User: A tryptophan sits in an acidic loop of my target, a Paenibacillaceae protein containing the 2-isopropylmalate synthase LeuA allosteric (dimerisation) domain.

Target: MKDWRNITIEGIGSIEKVVAEFNVWPDHRLSISKFKVKIREKKSGSFFGTANVAVKSQIDGEPDWISGSGDTVAEALEDTVRNFLSTLDGFSELLEDDFIWADLYDF

Starting nanobody: QLQLVESGGGLVQAGGSLRLSCTASGSTGTMGWFRQGPGKEREFVASINYSGYVTYYVDSVKGRFTISRDNAKNTLYLQMNSLKSEDTAVYYCAAITKPFTDEYDHWGKGTRVTVSS

Modelled complex:
């Protein structure tokens, strides 16, 4: 049986394995109801996560997209969520309009 | 075309310090430092997200190196303290310009750091 990491098909540049998608509900302080974290497996066997939400940078209003990593799915999820929360440390109040959302299929 | 230009390399005694800079020709997302020692493969050193709140370091440099960035100048920094001979390498600046990936897609040409004992 082929390992998915070694599959080569003419016309295809790369393949990614999405191993989990989580719904994450912040508490009421964040003025958002939920966001998603997608976890991908690296060729190394470790994992990285991305979130479908970012805060608008106070510098220029551009989205501050983050990722997280870990040796397990749970570690990558925790790292991603903690990294997202750390981008909020400069805000005294967070409103719904302070956030930018990615397409559900393109994050 | 995004360009990344490193500077600040040189010869330094063990225990000394150096500060590397990397100037980008435009805005980028996550930026990082990699290094390649003599006869070795390129290895990750440190990375920093756009806002600067999320940083990662390889274990061998934790507590000695500090990554930072100044987005107004499109410049990435690496403060290297308590240098060891094992830190001798060509240091490369790298950037991720696409969201939702950990794959670096732009690289500088490198700056040489030599740590003498």
């Amino acid at each position: 049986m082929k390992d998915w990491r070694n599959i080569t098909i003419e016309g295809i540049g790369s393949i990614e394995k999405v191993v989990a998608e989580f719904n994450v509900w912040p508490d009421h302080r964040l003025s958002i109801s939920k966001f998603k974290v997608k976890i991908r497996e690296k060729k190394s066997g470790s994992f990285f996560g991305t979130a479908n939400v970012a805060v608008k940078s106070q510098i220029d209003g551009e989205p501050d997209w983050i990722s997280g990593s870990g040796d397990t799915v749970a570690e990558a999820l925790e790292d991603t969520v903690r990294n997202f929360l750390s981008t909020l440390d400069g805000f005294s109040e967070l409103l719904e309009d302070d956030f930018i959302w990615a397409d559900l299929y393109d994050f | 075309q995004l360009q990344l230009v490193e500077s600040g390399g040189g010869l330094v005694q063990a225990g000394g310090s150096l500060r590397l800079s990397c100037t980008a020709s435009g805005s980028t997302g996550t930026m990082g430092w990699f290094r390649q020692g003599p006869g070795k493969e390129r290895e990750f050193v440190a990375s920093i997200n756009y806002s600067g709140y999320v940083t990662y370091y390889v274990d061998s440099v934790k507590g000695r190196f500090t990554i930072s960035r100044d987005n107004a100048k499109n410049t990435l920094y690496l403060q290297m303290n308590s240098l060891k001979s094992e830190d001798t390498a060509v240091y490369y600046c790298a950037a991720i310009t696409k969201p939702f990936t950990d794959e670096y897609d732009h690289w500088g040409k490198g700056t040489r750091v030599t740590v003498s004992s």

Model: All structures and binding outcomes here are computed, and none is backed by experiment. Numbering runs sequentially along each chain, without an antibody scheme.

User: Each step alters the incumbent, the best nanobody so far. Its V54 rests against target N83, and its Y56 hydrogen-bonds to D79 and N83. Do V54T and Y56H improve it?

Model: It appears not; predicted binding is similar, so the starting design stays. H56 keeps both hydrogen-bond partners, while T54 bonds to target S86 and the N83 backbone. Lost packing against target D79 and T87 may offset that gain.

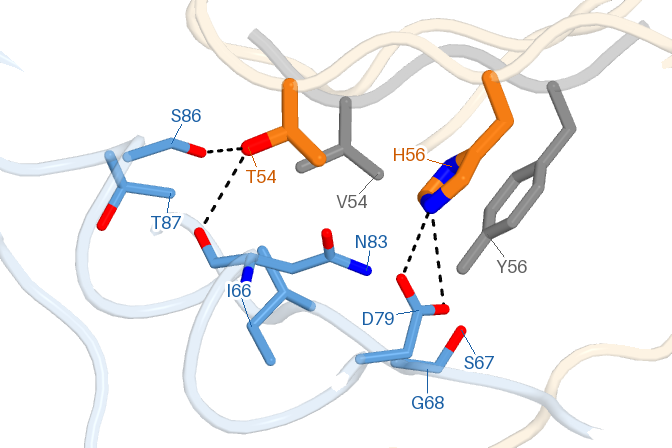
V54T and Y56H near target D79, N83 and S86, with old side chains gray, new ones orange and target residues blue. These views use one predicted model apiece and draw its polar contacts as dashes; the text counts only contacts that most of the models share.

User: Binder D102 forms a salt bridge with target K42 and leans on F48. Is D102N worse than the incumbent?

Model: Yes, it is predicted to be worse, with no reliable placement. Removing the charge opposite K42 is a plausible cause.

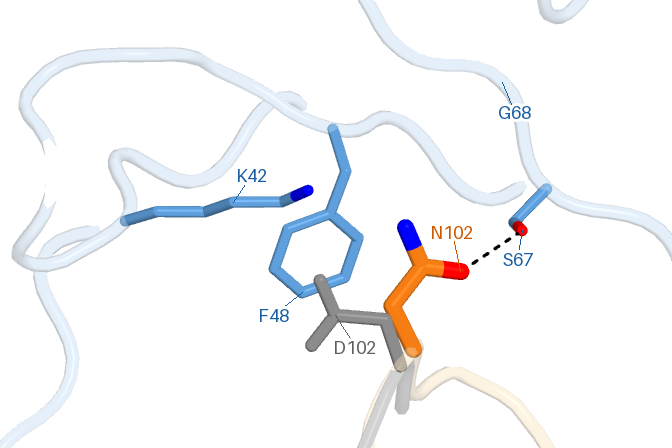
D102N beside target K42 and F48.

User: Would V54Y, replacing the valine against target N83, be worth keeping?

Model: No, modelled binding declines, and the pose is uncertain. Tyrosine may be too bulky beside this target helix, where valine and threonine both fit.

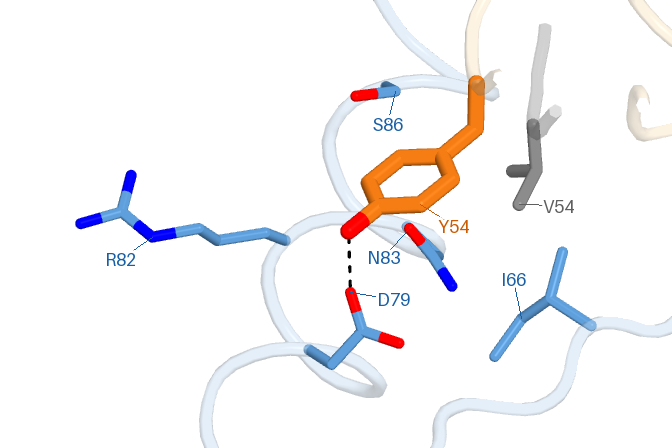
V54Y near target R82, N83 and S86.

User: Binder S51 hydrogen-bonds to target D64. I need something at least as good as the incumbent. Does S51E clear that bar?

Model: No, it falls short in the prediction, without a settled pose. Glutamate probably repels the aspartate that serine bonds to.

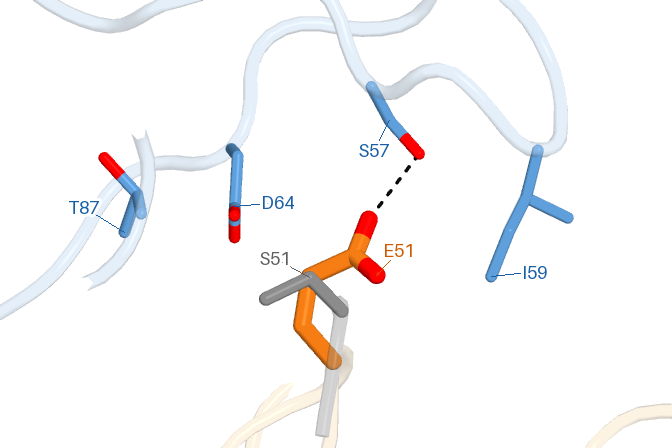
S51E near target D64 and T87.

User: Does Y56K, replacing the tyrosine bonded to target D79 and N83, disrupt association?

Model: Yes, predicted association suffers, and no dependable contacts emerge. Despite its complementary charge, flexible lysine may fit poorly beside D79.

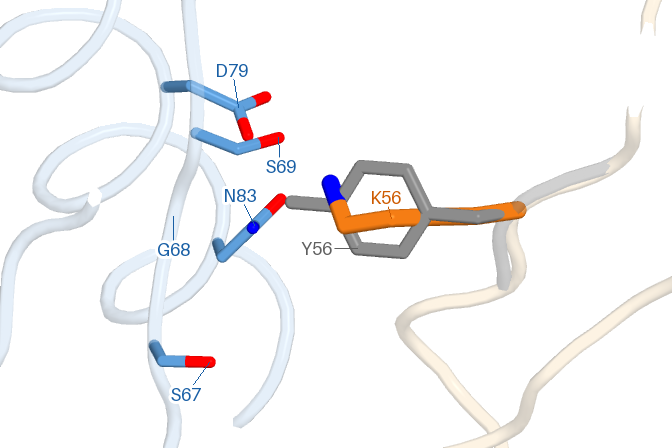
Y56K laid onto the earlier pose, near target D79 and N83.

User: Binder Y50 hydrogen-bonds to target D60, V54 meets N83, and T101 grazes F48. Could Y50Q, V54Y and T101V together cost some grip?

Model: Yes, the modelled grip loosens, leaving the pose unresolved. V54Y is unfavorable alone and may contribute, but the other replacements cannot be judged separately.

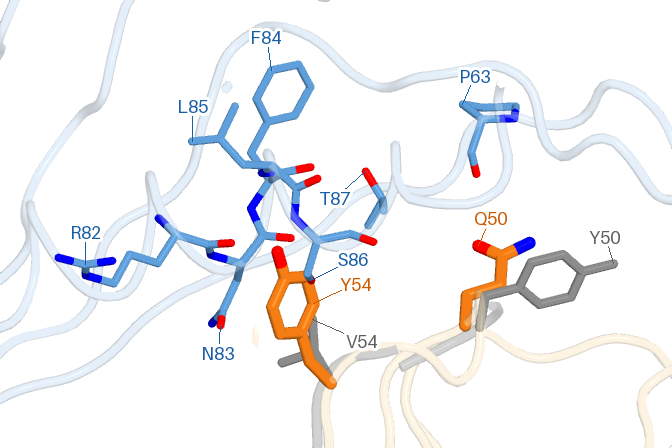
V54Y and Y50Q laid onto the earlier pose, near target P63 and N83.

User: Binder Y50, Y56 and D102 engage target D60, the D79/N83 pair and K42, respectively. Do Y50V, Y56I and D102E improve the design?

Model: It appears not; predicted binding worsens, with no trustworthy arrangement. Valine and isoleucine side chains cannot hydrogen-bond, and glutamate moves the charge outward; any of these could matter.

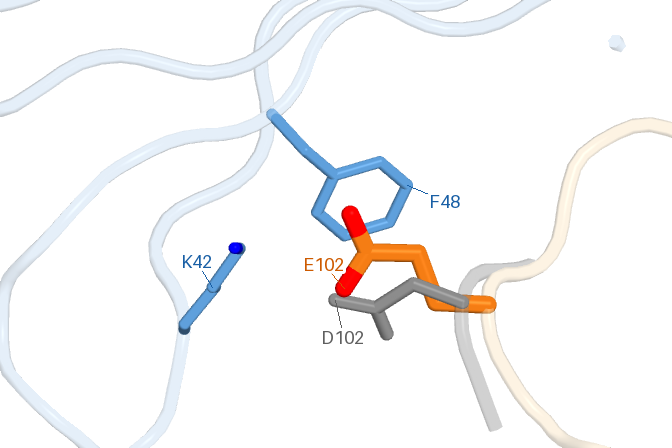
D102E beside target K42 and F48.

User: Returning to the tyrosine bonded to target D79 and N83, is Y56L worse than the incumbent?

Model: No, they are comparable in the prediction, and the starting design stays. L56 makes no lasting target contact, suggesting those bonds are dispensable. Binder Y50 picks up target S57, and Y53 trades S86 for G90, which may compensate.

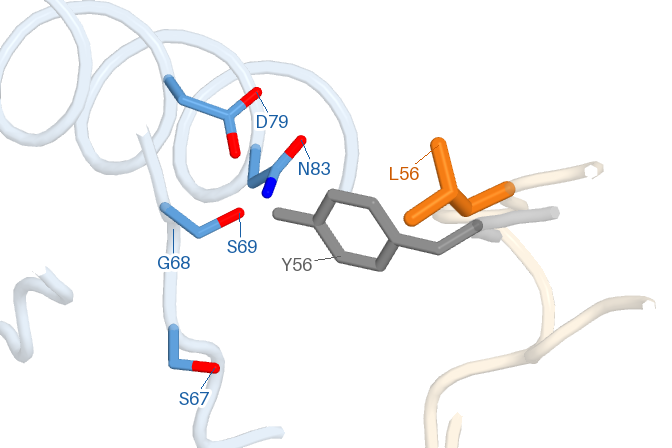
Y56L near target D79 and N83.

User: Binder Y50 bonds to target D60, while Y53 lies against S86 and T87. Would Y50H with Y53S be worth keeping?

Model: Yes, predicted binding improves greatly, making this the incumbent. H50 keeps the bond and nestles against target D60 and E62. S53 only brushes the target, and binder N49 gains contact with target I66. Smaller side chains may let the binder loop seat better, though neither replacement is isolated.

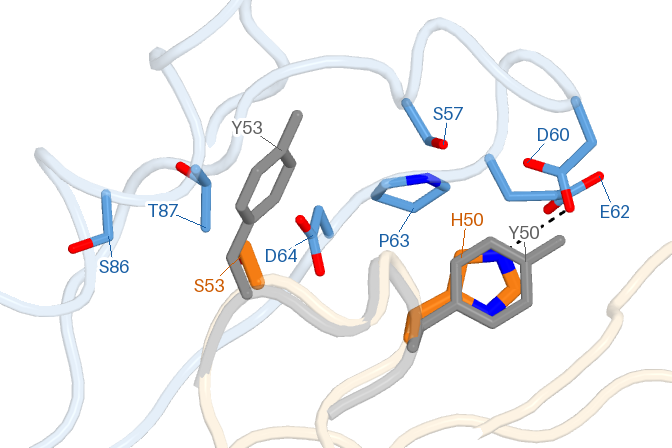
Y50H and Y53S near target D60, E62, S86 and T87.

User: Binder T101 just skims target F48. Does T101P at least match the new incumbent?

Model: Yes, it is predicted to surpass it, and is carried forward. P101 merely grazes target E16, but binder H50 adds packing and a backbone hydrogen bond with target D64. Binder D102 trades its K42 salt bridge for a hydrogen bond to target S67, so that bridge seems replaceable here. Proline may act by reshaping its loop.

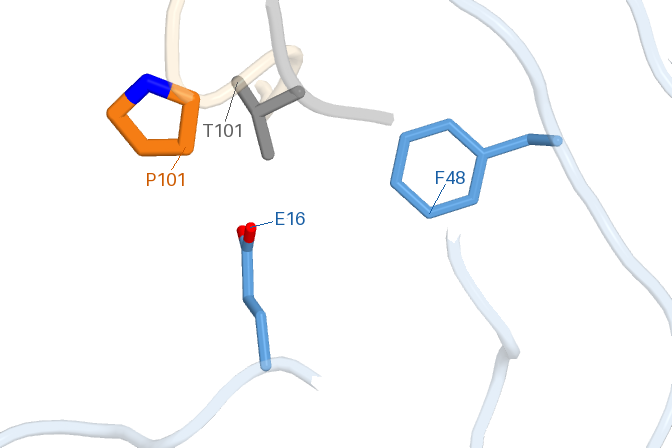
T101P near target E16 and F48.

User: Binder H50 contacts target D60, E62 and D64; F100 sits among target T50, W65, A102, D106 and F107; P101 grazes E16. Do H50R, F100Y and P101T disrupt association?

Model: No, computed association strengthens, and this becomes the incumbent. R50 forms a salt bridge with target D60, Y100 keeps the ring's packing partners except T50, and T101 touches only lightly. Binder D102 returns from target S67 to K42. Arginine plausibly suits the acidic loop, but the gain belongs to the whole step.

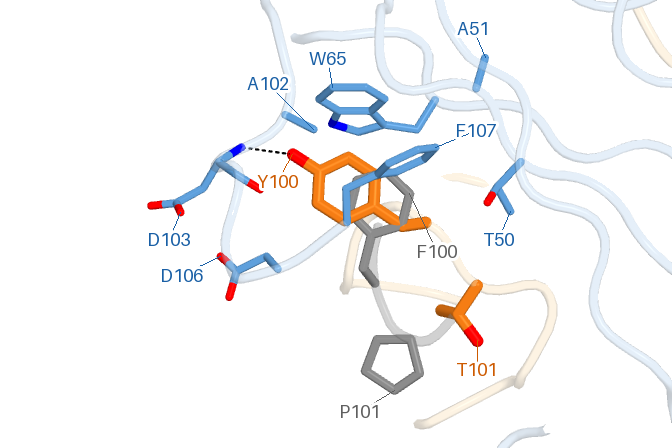
F100Y and P101T near target W65, D106 and F107.

User: Now binder R50 pairs with target D60, S53 touches S86, and Y100 lies against W65 and F107. Could R50Y, S53L and Y100I cost some grip?

Model: Yes, the predicted grip loosens sharply, with no credible pose. Losing the positive charge, enlarging position 53 and removing the aromatic ring at 100 are all possible causes.

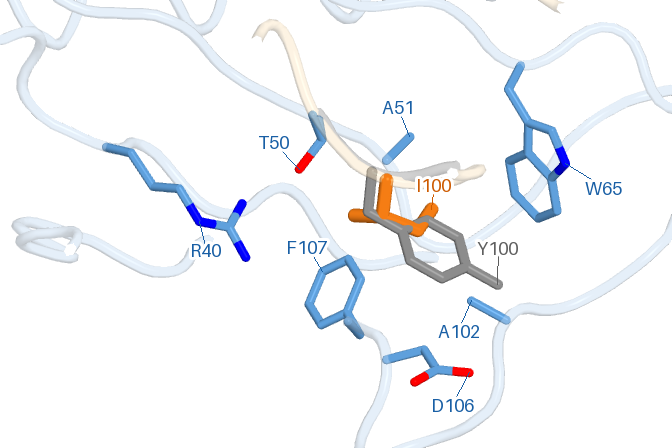
Y100I near target W65, A102 and F107.

User: Binder T30 hardly reaches target W65. Does T30R improve the design?

Model: It appears not; modelled binding worsens. R30 meets target I66, and both it and binder D102 hydrogen-bond to target S67. These added contacts do not explain the decline.

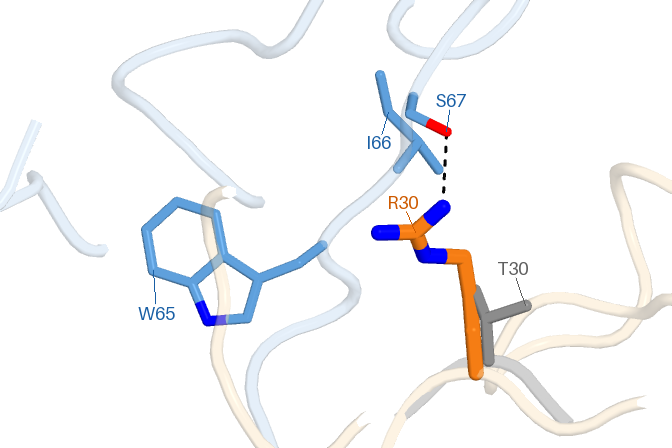
T30R beside target W65, I66 and S67.

User: Binder S53 touches target S86, I96 has no stable partner, and Y100 occupies the W65 patch. Is the variant with S53R, I96G and Y100F worse?

Model: Yes, it is predicted to be far worse. R53 reaches target T87 and D89, and F100 stays on the patch, but binder N49 loses target I66 and R50 loses its backbone bond to D64. Arginine may displace that binder loop, or glycine may loosen its own; the effects are inseparable here.

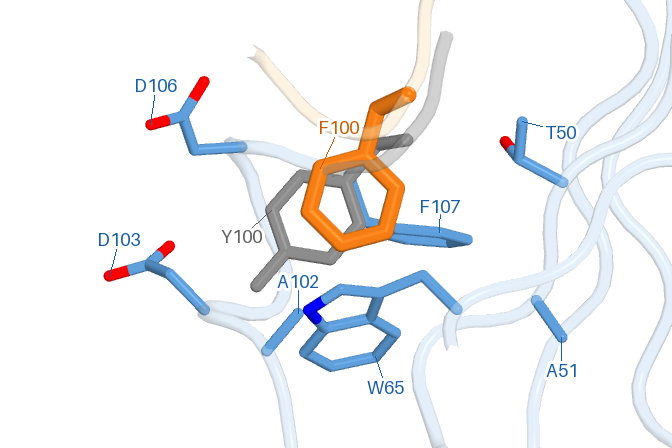
Y100F near target T50, W65 and F107.

User: Binder N49 hydrogen-bonds to target D64 and rests against I66. Would N49Y be worth adopting?

Model: No, expected binding declines steeply, and the binder cannot be placed reliably. The large ring probably crowds a spot where asparagine's compact amide fits.

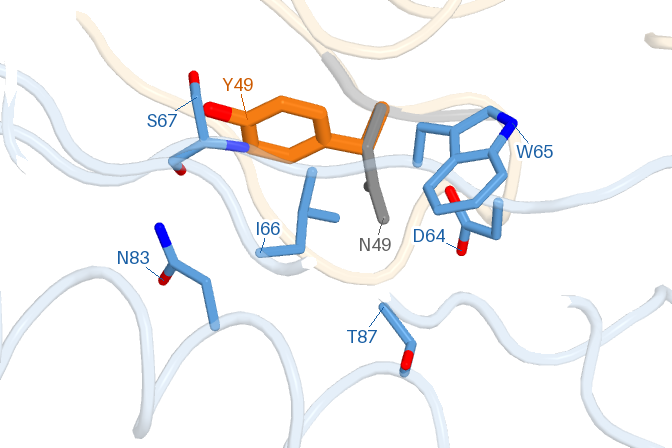
N49Y laid onto the earlier pose, near target D64 and I66.

User: Binder S51 still bonds to target D64. Is S51R at least as good as the incumbent?

Model: No, it falls far short in the prediction. R51 leaves D64 for target T87 and D89, while binder N49 loses target I66. Since glutamate also fares poorly, this position probably needs a small hydrogen-bond donor.

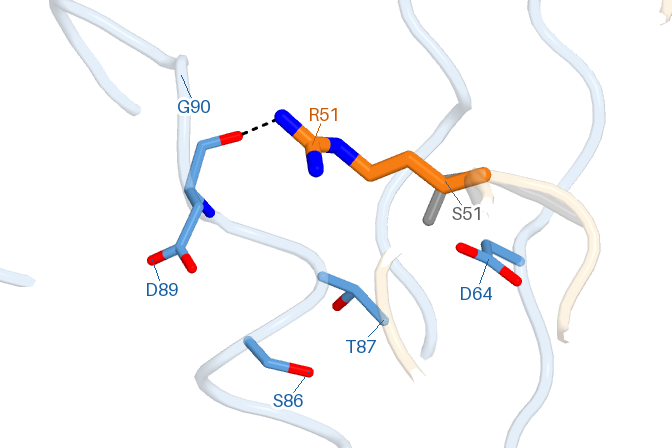
S51R near target D64, T87 and D89.

User: Which design is best overall?

Model: The incumbent carrying Y50R, Y53S and F100Y, which is predicted to bind far better than the start.

Final nanobody: QLQLVESGGGLVQAGGSLRLSCTASGSTGTMGWFRQGPGKEREFVASINRSGSVTYYVDSVKGRFTISRDNAKNTLYLQMNSLKSEDTAVYYCAAITKPYTDEYDHWGKGTRVTVSS

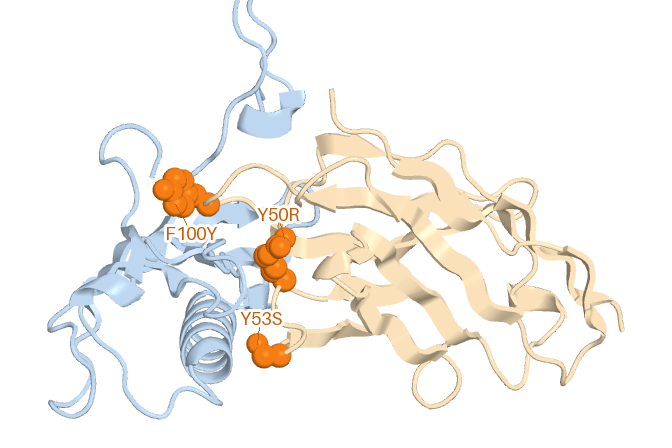
The final complex, with the target pale blue, the binder pale orange and side chains differing from the start as orange spheres.

User: What does this target want from a binder?

Model: The predictions favor compact hydrogen-bond donors, binder N49 and S51, facing target D64, and an aspartate at binder position 102 near target K42. They also favor arginine at 50 opposite target D60, a small serine at 53, and an aromatic ring at 100 against target W65 and F107, although those preferences come from combined replacements. Along the target helix, binder position 54 appears to accept valine or threonine, and 56 tyrosine, histidine or leucine.

They disfavor tyrosine at binder positions 49 and 54, long charged side chains at 51, lysine at 56, arginine at 30 and asparagine at 102. Preserving the fit around target D64 appears more valuable than reaching for extra contacts.